# Fitting a nanobody to the surface of ENPP4

The patch of human ENPP4 covered by this nanobody is built from short helices and the loops around them. It is a mixed surface, with aromatic rings set among acidic, basic and small polar side chains. A script proposed mutations in the nanobody's three binding loops, CDR1, CDR2 and CDR3, each time starting from the best design so far. The structures and the binding outcomes described here all came from prediction, and nothing was measured.

Target sequence: LPPKLLLVSFDGFRADYLKNYEFPHLQNFIKEGVLVEHVKNVFITKTFPNHYSIVTGLYEESHGIVANSMYDAVTKKHFSDSNDKDPFWWNEAVPIWVTNQLQENRSSAAAMWPGTDVPIHDTISSYFMNYNSSVSFEERLNNITMWLNNSNPPVTFATLYWEEPDASGHKYGPEDKENMSRVLKKIDDLIGDLVQRLKMLGLWENLNVIITSDHGMTQCSQDRLINLDSCIDHSYYTLIDLSPVAAILPKINRTEVYNKLKNCSPHMNVYLKEDIPNRFYYQHNDRIQPIILVADEGWTIVLNESSQKLGDHGYDNSLPSMHPFLAAHGPAFHKGYKHSTINIVDIYPMMCHILGLKPHPNNGTFGHTKCLLVDQWCI

Starting nanobody: QVQLVESGGGLVQPGGSLRLSCVASGFTFSGSDYYAIGWFRQAPGKEREGLSSISGHSEGYTSYSDSVKGRFTISRDNAKNTVYLQMNSLKPEDTAVYYCAAGEYIRGSDYWTYDYWGQGTQVTVSS

The predicted pose of the binder on its target:
């Protein structure tokens, strides 16, 4: 039988939530499988870019989804959460579900993973759901398990996406123990339901399952605002994205705009595109704007209006608060093994190995994850 | 089109109570973690202040600002597509125009936005 893989993302699940809250179901999952305590994600530490990095193994500059809000000056196209269906945005890379279902006698299924409801290189996931945040986790799980049991051609790769704890992390902030404890308990219950459902359907013993996330969350405050309007008039630039990484398209000379911004706040770094630190791997794509502003952790860039969000992400990917975790269980994985850190781009070549797929050129390193796998020498 | 209509404002003595209603039309509030209705107020010469919110989730998660916690209670009646704000122990400082607003979590924007606003209802607390 071909190997099967289910990839699950709980959006905004910060790695240290595992240490600071109780997860009986997730801890049982980990005990019988593997844990990577920290996954170093890609900059910027936002939802769309990091989900695409997981499934392509590429840095954002290489896969072209460089933020949750983008502008392409040549085509005049805009990308946003409500305007994400144009294949133009996604076609700079080949995600693993496309590669998988182009193999003879294989199909892919998706429940809400970013990009899976878009035809990419004229190929859309064989079974998918159009994105709708109102669809319950139970319904997403029902569809995924039904498709995994549909065997002609068999679904060998499936994805499942859930919006929590990201939504609540933004609303309450990660330091709100009461609300976050309630939210995280519900997520643990959903993980318990997932495992029990797979067992009841006879899928559990022969299915590889990865539970991961795209990024963490840090606490914000009304005391930590950077008012962009106090530094520069709106007429000098077009704002493509605001916080915590602002994307600035100058309307006048770029150097003049830079000079107005560079001393705006000691809590914000201002970069010309060519001066963006090399460690971000965030420079070589036309969708990256000529000037970016990077707020310090916990700081929010605003225009003259206050923000009601109490938690945010998108900051420097070296920050532990921005890092998710990865847990996995199944015939490909060791039992009871813990690993400290991998890069988020390393997940792609590992998944390709598990599925017997030839990976496209990517930024991941298979050696970083081989100790998780039973068929590899870990030395 | 989405519309929100507040009612229940008026004049009340300090220490008194009022119950505000917010009737929503043009969408169904209940049924998702990702919708919320909130109450806000604005006194003359002051910035608009968030007071309380309730989610569309089946469990109806609530939040309160420190200025009203313990005195105000948000609730809902899904059959009437209506959200209430019970205001007790009212003080002269509570005098303001009270607004309800509807918002949603948007995955790509990474926070809750309140995009639809009512016209407001006046609450006056004076002896």
């Amino acid at each position: 039988l071909p190997p099967k893989l289910l990839l699950v993302s709980f959006d905004g699940f910060r790695a240290d939530y595992l240490k600071n809250y109780e997860f009986p179901h997730l801890q049982n999952f980990i005990k019988e499988g593997v844990l990577v305590e920290h996954v170093k994600n890609v900059f910027i530490t936002k939802t769309f870019p990091n989900h695409y990095s997981i499934v392509t193994g590429l840095y954002e500059e290489s896969h072209g989804i460089v933020a949750n809000s983008m502008y392409d000056a040549v085509t005049k196209k805009h990308f946003s959460d409500s305007n994400d269906k144009d294949p133009f945005w996604w076609n700079e890379a080949v995600p693993i579900w496309v590669t998988n279902q182009l193999q003879e006698n294989r199909s892919s299924a998706a429940a809400m993973w970013p990009g899976t409801d878009v035809p990419i290189h004229d190929t859309i996931s064989s079974y998918f759901m159009n994105y709708n945040s109102s669809v319950s986790f139970e319904e997403r799980l029902n569809n995924i398990t039904m498709w995994l049991n549909n065997s002609n051609p068999p679904v060998t790769f499936a994805t499942l996406y859930w919006e929590e704890p990201d939504a609540s992390g933004h609303k309450y902030g990660p330091e709100d123990k009461e609300n976050m404890s309630r939210v995280l308990k519900k997520i643990d219950d959903l993980i318990g339901d997932l495992v029990q459902r797979l067992k009841m359907l006879g899928l559990w013993e022969n299915l590889n399952v990865i539970i991961t996330s795209d990024h963490g969350m840090t606490q914000c405050s009304q005391d930590r605002l950077i008012n962009l309007d106090s530094c520069i008039d709106h007429s000098y630039y077009t704002l493509i994205d605001l916080s915590p990484v602002a994307a600035i398209l100058p309307k006048i000379n770029r150097t003049e705009v830079y000079n107005k911004l560079k001393n705006c706040s000691p809590h914000m770094n201002v970069y010309l595109k060519e001066d963006i630190p090399n460690r971000f791997y965030y420079q070589h794509n036309d969708r990256i704007q000529p000037i970016i502003l990077v707020a310090d952790e916990g700081w929010t860039i605003v225009l003259n209006e206050s923000s009601q969000k109490l938690g945010d992400h998108g900051y420097d990917n070296s920050l532990p608060s921005m890092h998710p975790f990865l847990a996995a269980h199944g015939p490909a994985f060791h039992k009871g093994y813990k690993h400290s850190t991998i890069n988020i781009v390393d997940i792609y070549p590992m998944m390709c190995h598990i599925l017997g797929l030839k990976p496209h050129p990517n930024n991941g390193t298979f050696g970083h994850t081989k100790c998780l796998l039973v068929d590899q020498w870990c030395i | 089109q989405v519309q929100l209509v507040e009612s229940g404002g008026g004049l009340v003595q300090p220490g008194g109570s009022l119950r505000l209603s917010c009737v929503a039309s043009g969408f169904t509030f209940s049924g998702s973690d990702y919708y919320a209705i909130g109450w806000f107020r604005q006194a003359p010469g002051k910035e608009r202040e968030g007071l309380s919110s309730i989610s569309g989730h089946s469990e109806g998660y609530t939040s309160y600002s420190d200025s009203v916690k313990g005195r105000f209670t948000i609730s809902r009646d899904n059959a009437k597509n209506t959200v209430y704000l019970q205001m007790n122990s009212l003080k002269p400082e509570d005098t303001a125009v009270y607004y309800c607003a509807a918002g949603e979590y948007i995955r790509g924007s990474d926070y809750w936005t309140y995009d639809y606003w009512g016209q407001g209802t006046q609450v006056t607390v004076s002896s």

Residues are numbered sequentially along each chain, without an antibody numbering scheme. The starting nanobody had no reliable predicted position on the target.

## The three binding loops

The first design put serine in place of His57 in CDR2 and histidine in place of Tyr111 in CDR3. It fared just as poorly in silico as the start. Neither version settled on the target, so there were no contacts to compare. Both mutations were nevertheless carried forward, and this became the best design so far.

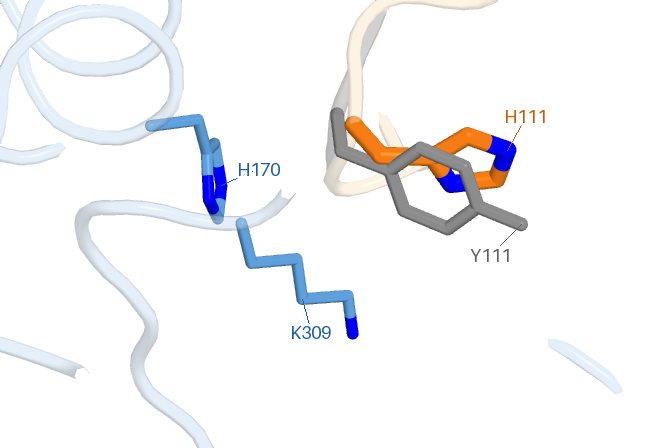
Histidine in place of Tyr111, with the old side chain in gray, the new one in orange and the target's His170 and Lys309 in blue. The close-ups each come from a single predicted structure, whose polar contacts are dashed; the discussion ignores those that don't recur across predictions.

Next came arginine in place of Tyr34 in CDR1, together with tyrosine in place of His111. Computed binding stayed equally poor. Trading a CDR1 ring for a positive charge while restoring the CDR3 tyrosine left the nanobody's position uncertain, and neither mutation was kept.

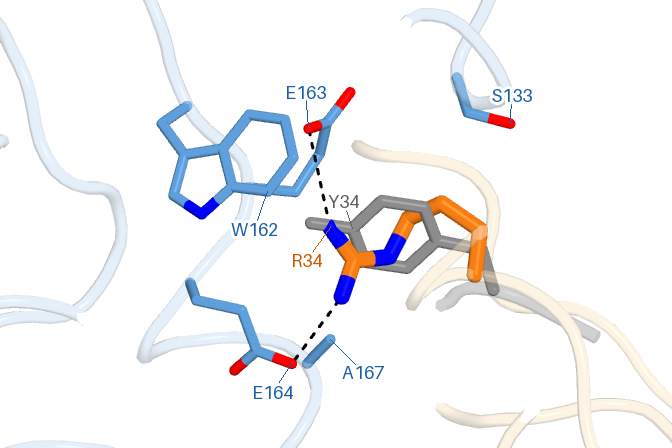
Arginine in place of Tyr34, shown with the target's Ser133, Trp162, Glu163, Glu164 and Ala167.

The third design combined aspartate in place of Ser55 and serine in place of Gly56, both in CDR2, with tyrosine in place of His111. The prediction was again no better. With an added acid and one fewer flexible glycine, there was still no dependable interface, and the design was set aside.

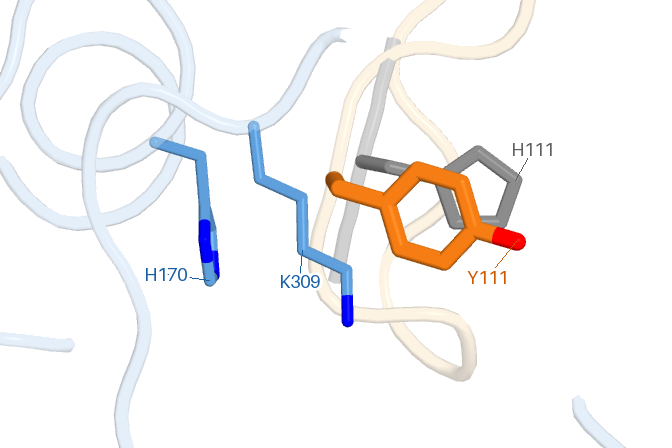
Tyrosine in place of His111, shown with the target's His170 and Lys309.

## Around the target's Glu163 and Arg182

The fourth design put phenylalanine in place of both Tyr61 in CDR2 and Tyr105 in CDR3. It came out far ahead in the prediction, and both mutations were kept. The nanobody now had a well-defined position. Its Phe61 rested against the target's Arg182, while Phe105 lay on the target's Glu163, Ala167 and His170 and used its backbone to hydrogen-bond to Ser133.

Each mutation removed only a hydroxyl. Burying a hydroxyl without a hydrogen-bond partner is costly, so a plain ring may have fitted better at one or both sites, though this design could not separate them.

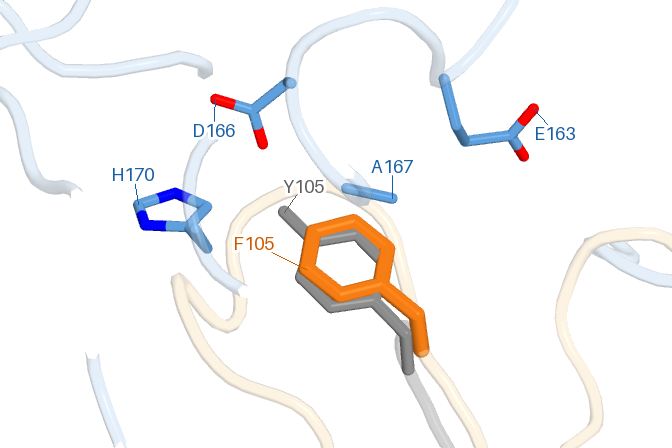
Phenylalanine in place of Tyr105, shown with the target's Glu163, Asp166, Ala167 and His170.

Threonine in place of Tyr35 in CDR1, paired with tyrosine in place of Phe61, underperformed the best design so far in silico. Tyr35 had only grazed the target's Ser134 and Phe61 had leaned on Arg182, yet the new nanobody could no longer be placed with confidence. Those modest contacts hardly explained the loss. Perhaps the large ring at position 35 had supported the nanobody's own loops. Both mutations were dropped.

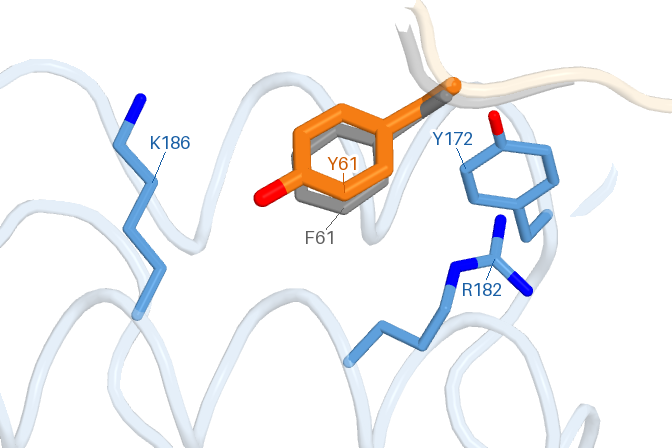
Tyrosine in place of Phe61, shown with the target's Tyr172, Arg182 and Lys186.

The sixth design carried methionine in place of Tyr34, tyrosine in place of Asp110 and aspartate in place of His111. Computed binding went down sharply, the defined interface disappeared, and the design was discarded.

Tyr34 had packed into a site formed by the target's Ser133, Trp162, Glu163, Glu164 and Ala167, hydrogen-bonding to Trp162 and the backbone of both glutamates. In CDR3, Asp110 had formed a salt bridge with the target's Lys46 and hydrogen bonds with His313 and His170, whereas His111 had scarcely reached Lys309. Losing the ring at 34 or the acid at 110 could plausibly have done the damage, but no mutation could be singled out.

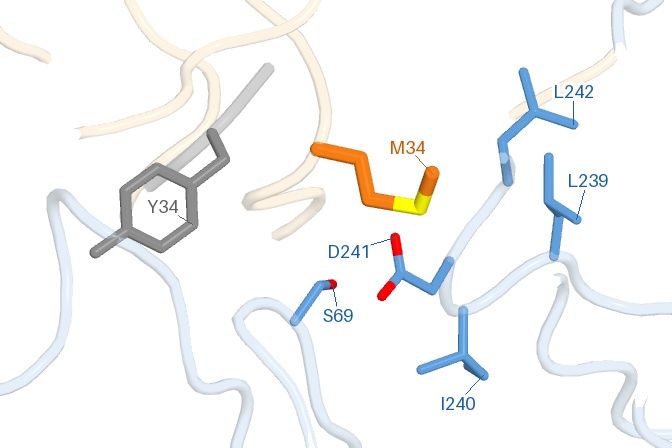
Methionine in place of Tyr34, with the old binder laid onto the new pose and the target's Ser69, Leu239, Ile240, Asp241 and Leu242 drawn.

Then came phenylalanine in place of Tyr34, arginine in place of Ser57 and tyrosine in place of Phe61. The modelled interaction got much stronger, making this the best design so far. Phe34 gave up the tyrosine's hydrogen bonds but packed against the same target residues. Ser57 had made no consistent contact, whereas the longer Arg57 hydrogen-bonded to the backbone of the target's Ser134 and lay against Ser136. Tyr61 stayed on Arg182.

Elsewhere, the backbone of the nanobody's Ser109 gained hydrogen bonds to the target's Asp81 and His170, while salt bridges to the target's Lys46 and Lys186 were lost. Arginine's reach offered an appealing explanation, but the gain belonged to the three mutations together.

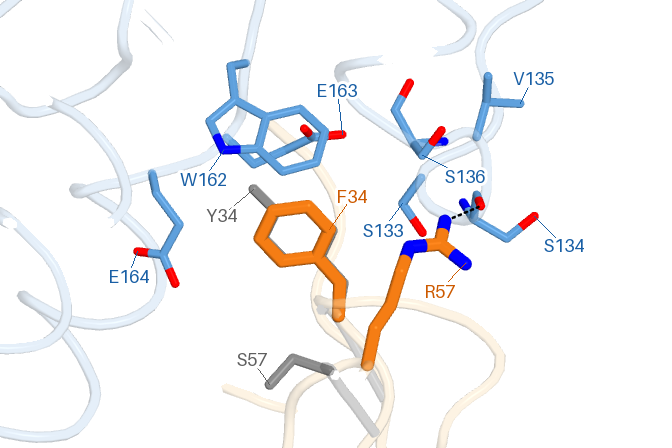
Phenylalanine in place of Tyr34 and arginine in place of Ser57, shown with the target's Ser133 to Ser136 and Trp162 to Glu164.

## Beside the target's Lys171 and Lys309

With aspartate in place of Ser53 in CDR2 and phenylalanine in place of Tyr61, computed binding stayed about level. Ser53 had hydrogen-bonded to the target's Lys171, and Asp53 made a salt bridge there instead. Phe61 spread its contacts from the target's Arg182 to Val183 and Lys186. However, the nanobody's Ser109 lost its backbone hydrogen bonds, which may have offset those gains. The pair was not adopted.

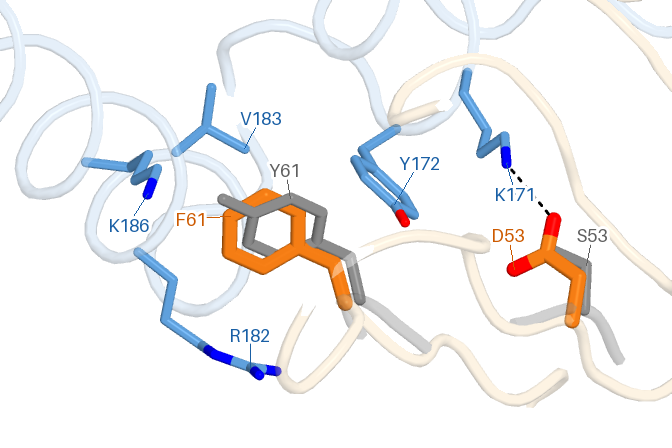
Phenylalanine in place of Tyr61 and aspartate in place of Ser53, shown with the target's Lys171, Tyr172, Arg182, Val183 and Lys186.

Glutamate in place of His111, on its own, roughly tied with the best design so far in the prediction. The histidine had no steady partner, while the glutamate lay against the target's Lys309 without forming a salt bridge. Other contacts came and went across the interface. Opposite charges at a rim are often screened by water, which may be why so little changed, and His111 stayed.

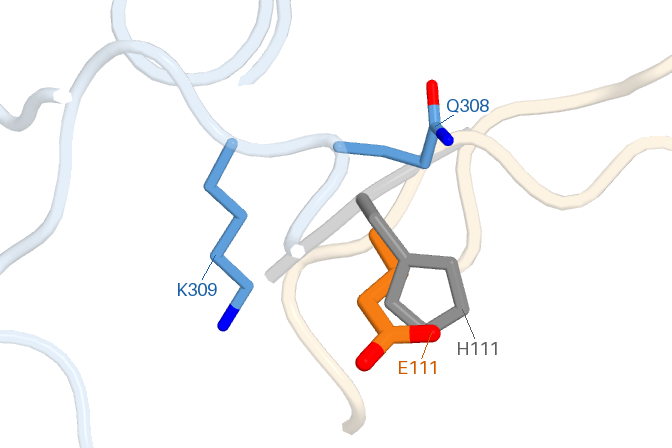
Glutamate in place of His111, shown with the target's Gln308 and Lys309.

## CDR3 and the target's aromatic cluster

The tenth design put asparagine in place of Arg107 in CDR3. It came out far behind in the prediction and was rejected. The arginine had extended among the target's Phe48, Pro114, Tyr131 and Tyr161, forming a salt bridge with Asp84 despite the nearby positive charge of Lys85. It had also hydrogen-bonded to the backbone of Met112 and, through its own backbone, to Tyr131.

With asparagine, the nanobody had no trustworthy placement. A short, neutral side chain presumably could neither cover those rings nor supply the charge that paired with the acid.

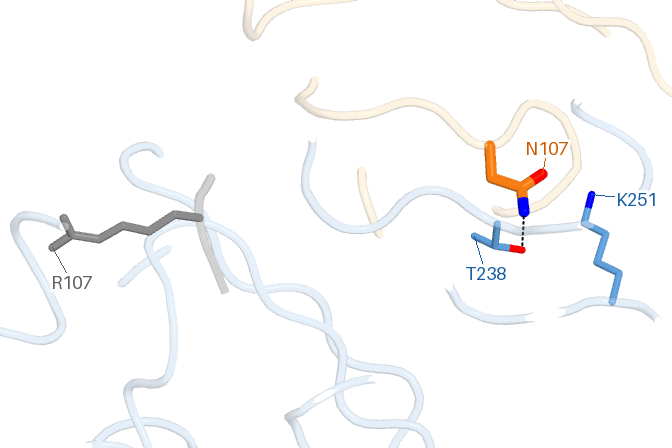
Asparagine in place of Arg107, with the old binder laid onto the new pose and the target's Thr238 and Lys251 drawn.

## CDR2 along the target's Lys171 helix

Aspartate in place of Ser53, this time alone, probably underperformed in silico and was not kept. The hydrogen bond to the target's Lys171 again became a salt bridge, and the nanobody's Asp33 and Ser58 gained contacts with Lys186. In CDR3, though, Ser109 again lost its hydrogen bonds and Asp110 left the target's Lys309. A new salt bridge evidently did not guarantee a better interface overall.

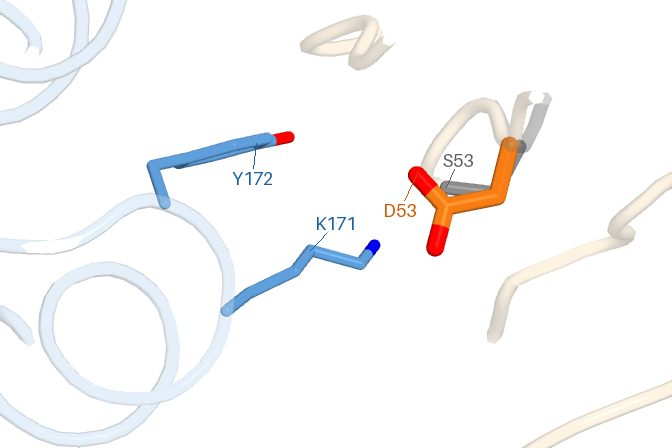
Aspartate in place of Ser53, shown with the target's Lys171 and Tyr172.

The twelfth design combined aspartate in place of Ser53, tyrosine in place of Ser55 and phenylalanine in place of Tyr61. It outperformed the best design so far in silico by a wide margin, and all three mutations were carried forward. Ser55 had only brushed the target's Lys171. Tyr55 packed against Lys171 and Tyr172 and hydrogen-bonded to Ser168 and Tyr172. Asp53 paired with Lys171, Phe61 covered Arg182 and Val183, and the salt bridges to the target's Lys46 and Lys186 returned, although Ser109's hydrogen bonds were lost.

The eighth design had contained the same Asp53 and Phe61 and had merely drawn level, so Tyr55 made the difference in this background. Its ring probably filled space that serine had left empty, while its hydroxyl found partners on the helix.

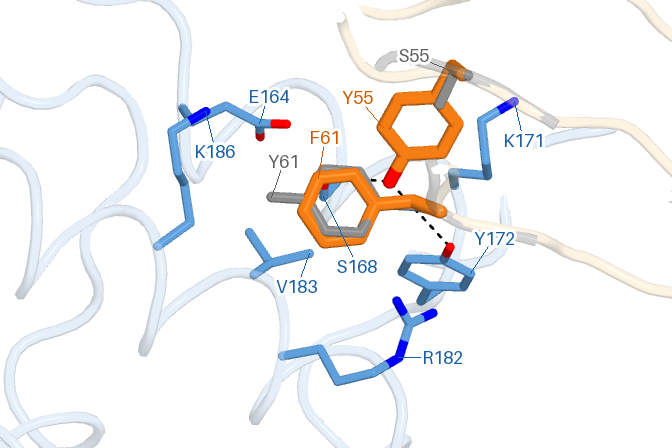
Phenylalanine in place of Tyr61 and tyrosine in place of Ser55, shown with target residues including Ser168, Lys171, Tyr172, Arg182 and Val183.

## The target's loops at Ser134 and Asp84

With tyrosine in place of Arg57, the modelled interaction got much weaker. The arginine had held the backbone of the target's Ser134 and touched Ser136, but the tyrosine found no lasting contact. Nearby interactions shifted too, with the nanobody's Phe34 leaving Ala167 and Tyr55 exchanging its hydrogen bond to Ser168 for one to Glu164. Since serine had also failed to engage this loop, arginine's long, flexible hydrogen-bond donor seemed to suit it, and Arg57 was retained.

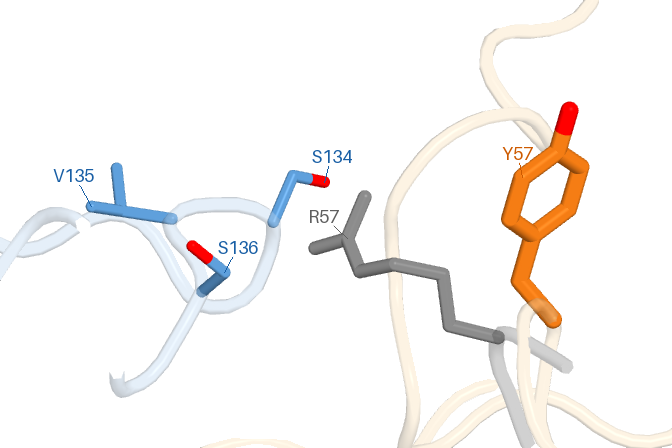
Tyrosine in place of Arg57, shown with the target's Ser134, Val135 and Ser136.

Aspartate in place of Arg107 sent computed binding steeply down and was not kept. The arginine's contacts with the target's aromatic cluster and Asp84 gave way to an uncertain placement. Repulsion from Asp84 may have contributed, but neutral asparagine had also done badly, so the loss of arginine's length and positive charge was the simpler explanation.

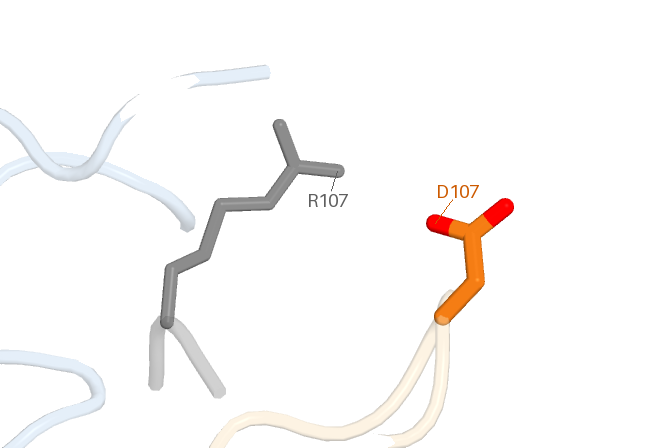
Aspartate in place of Arg107, with the old binder laid onto the new pose and no target residue close enough to be drawn.

## The whole interface

The twelfth design was the best overall, far ahead of the start in the prediction and with a confidently modelled interface. It differed from the starting nanobody by Phe34, Asp53, Tyr55, Arg57, Phe61, Phe105 and His111.

Final nanobody: QVQLVESGGGLVQPGGSLRLSCVASGFTFSGSDFYAIGWFRQAPGKEREGLSDIYGRSEGFTSYSDSVKGRFTISRDNAKNTVYLQMNSLKPEDTAVYYCAAGEFIRGSDHWTYDYWGQGTQVTVSS

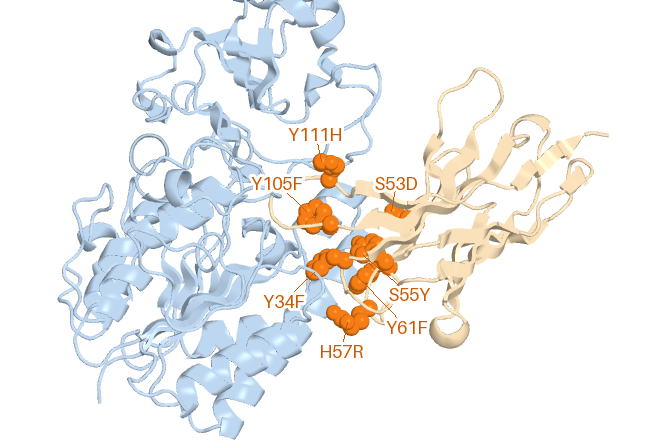
The final complex, with the target in pale blue, the nanobody in pale orange and the side chains that differ from the start as orange spheres.

The predictions most clearly favored arginine at nanobody position 107 for the target's aromatic cluster and Asp84, arginine at 57 for the Ser134 backbone, and tyrosine at 55 for Ser168, Lys171 and Tyr172. On less direct evidence, from combined mutations, they favored phenylalanine at 34 and 105 against the target's Glu163 and Ala167, and keeping aspartate at 110 near Lys46 and His313. Either aromatic ring tried at 61 could cover the target's Arg182, and position 111 accepted histidine or glutamate.

The predictions argued against short neutral or acidic side chains at 107, tyrosine at 57 and, tentatively, aspartate at 53 on its own. Overall, they favored side chains long enough to pack against this surface and reach a polar partner at the same time.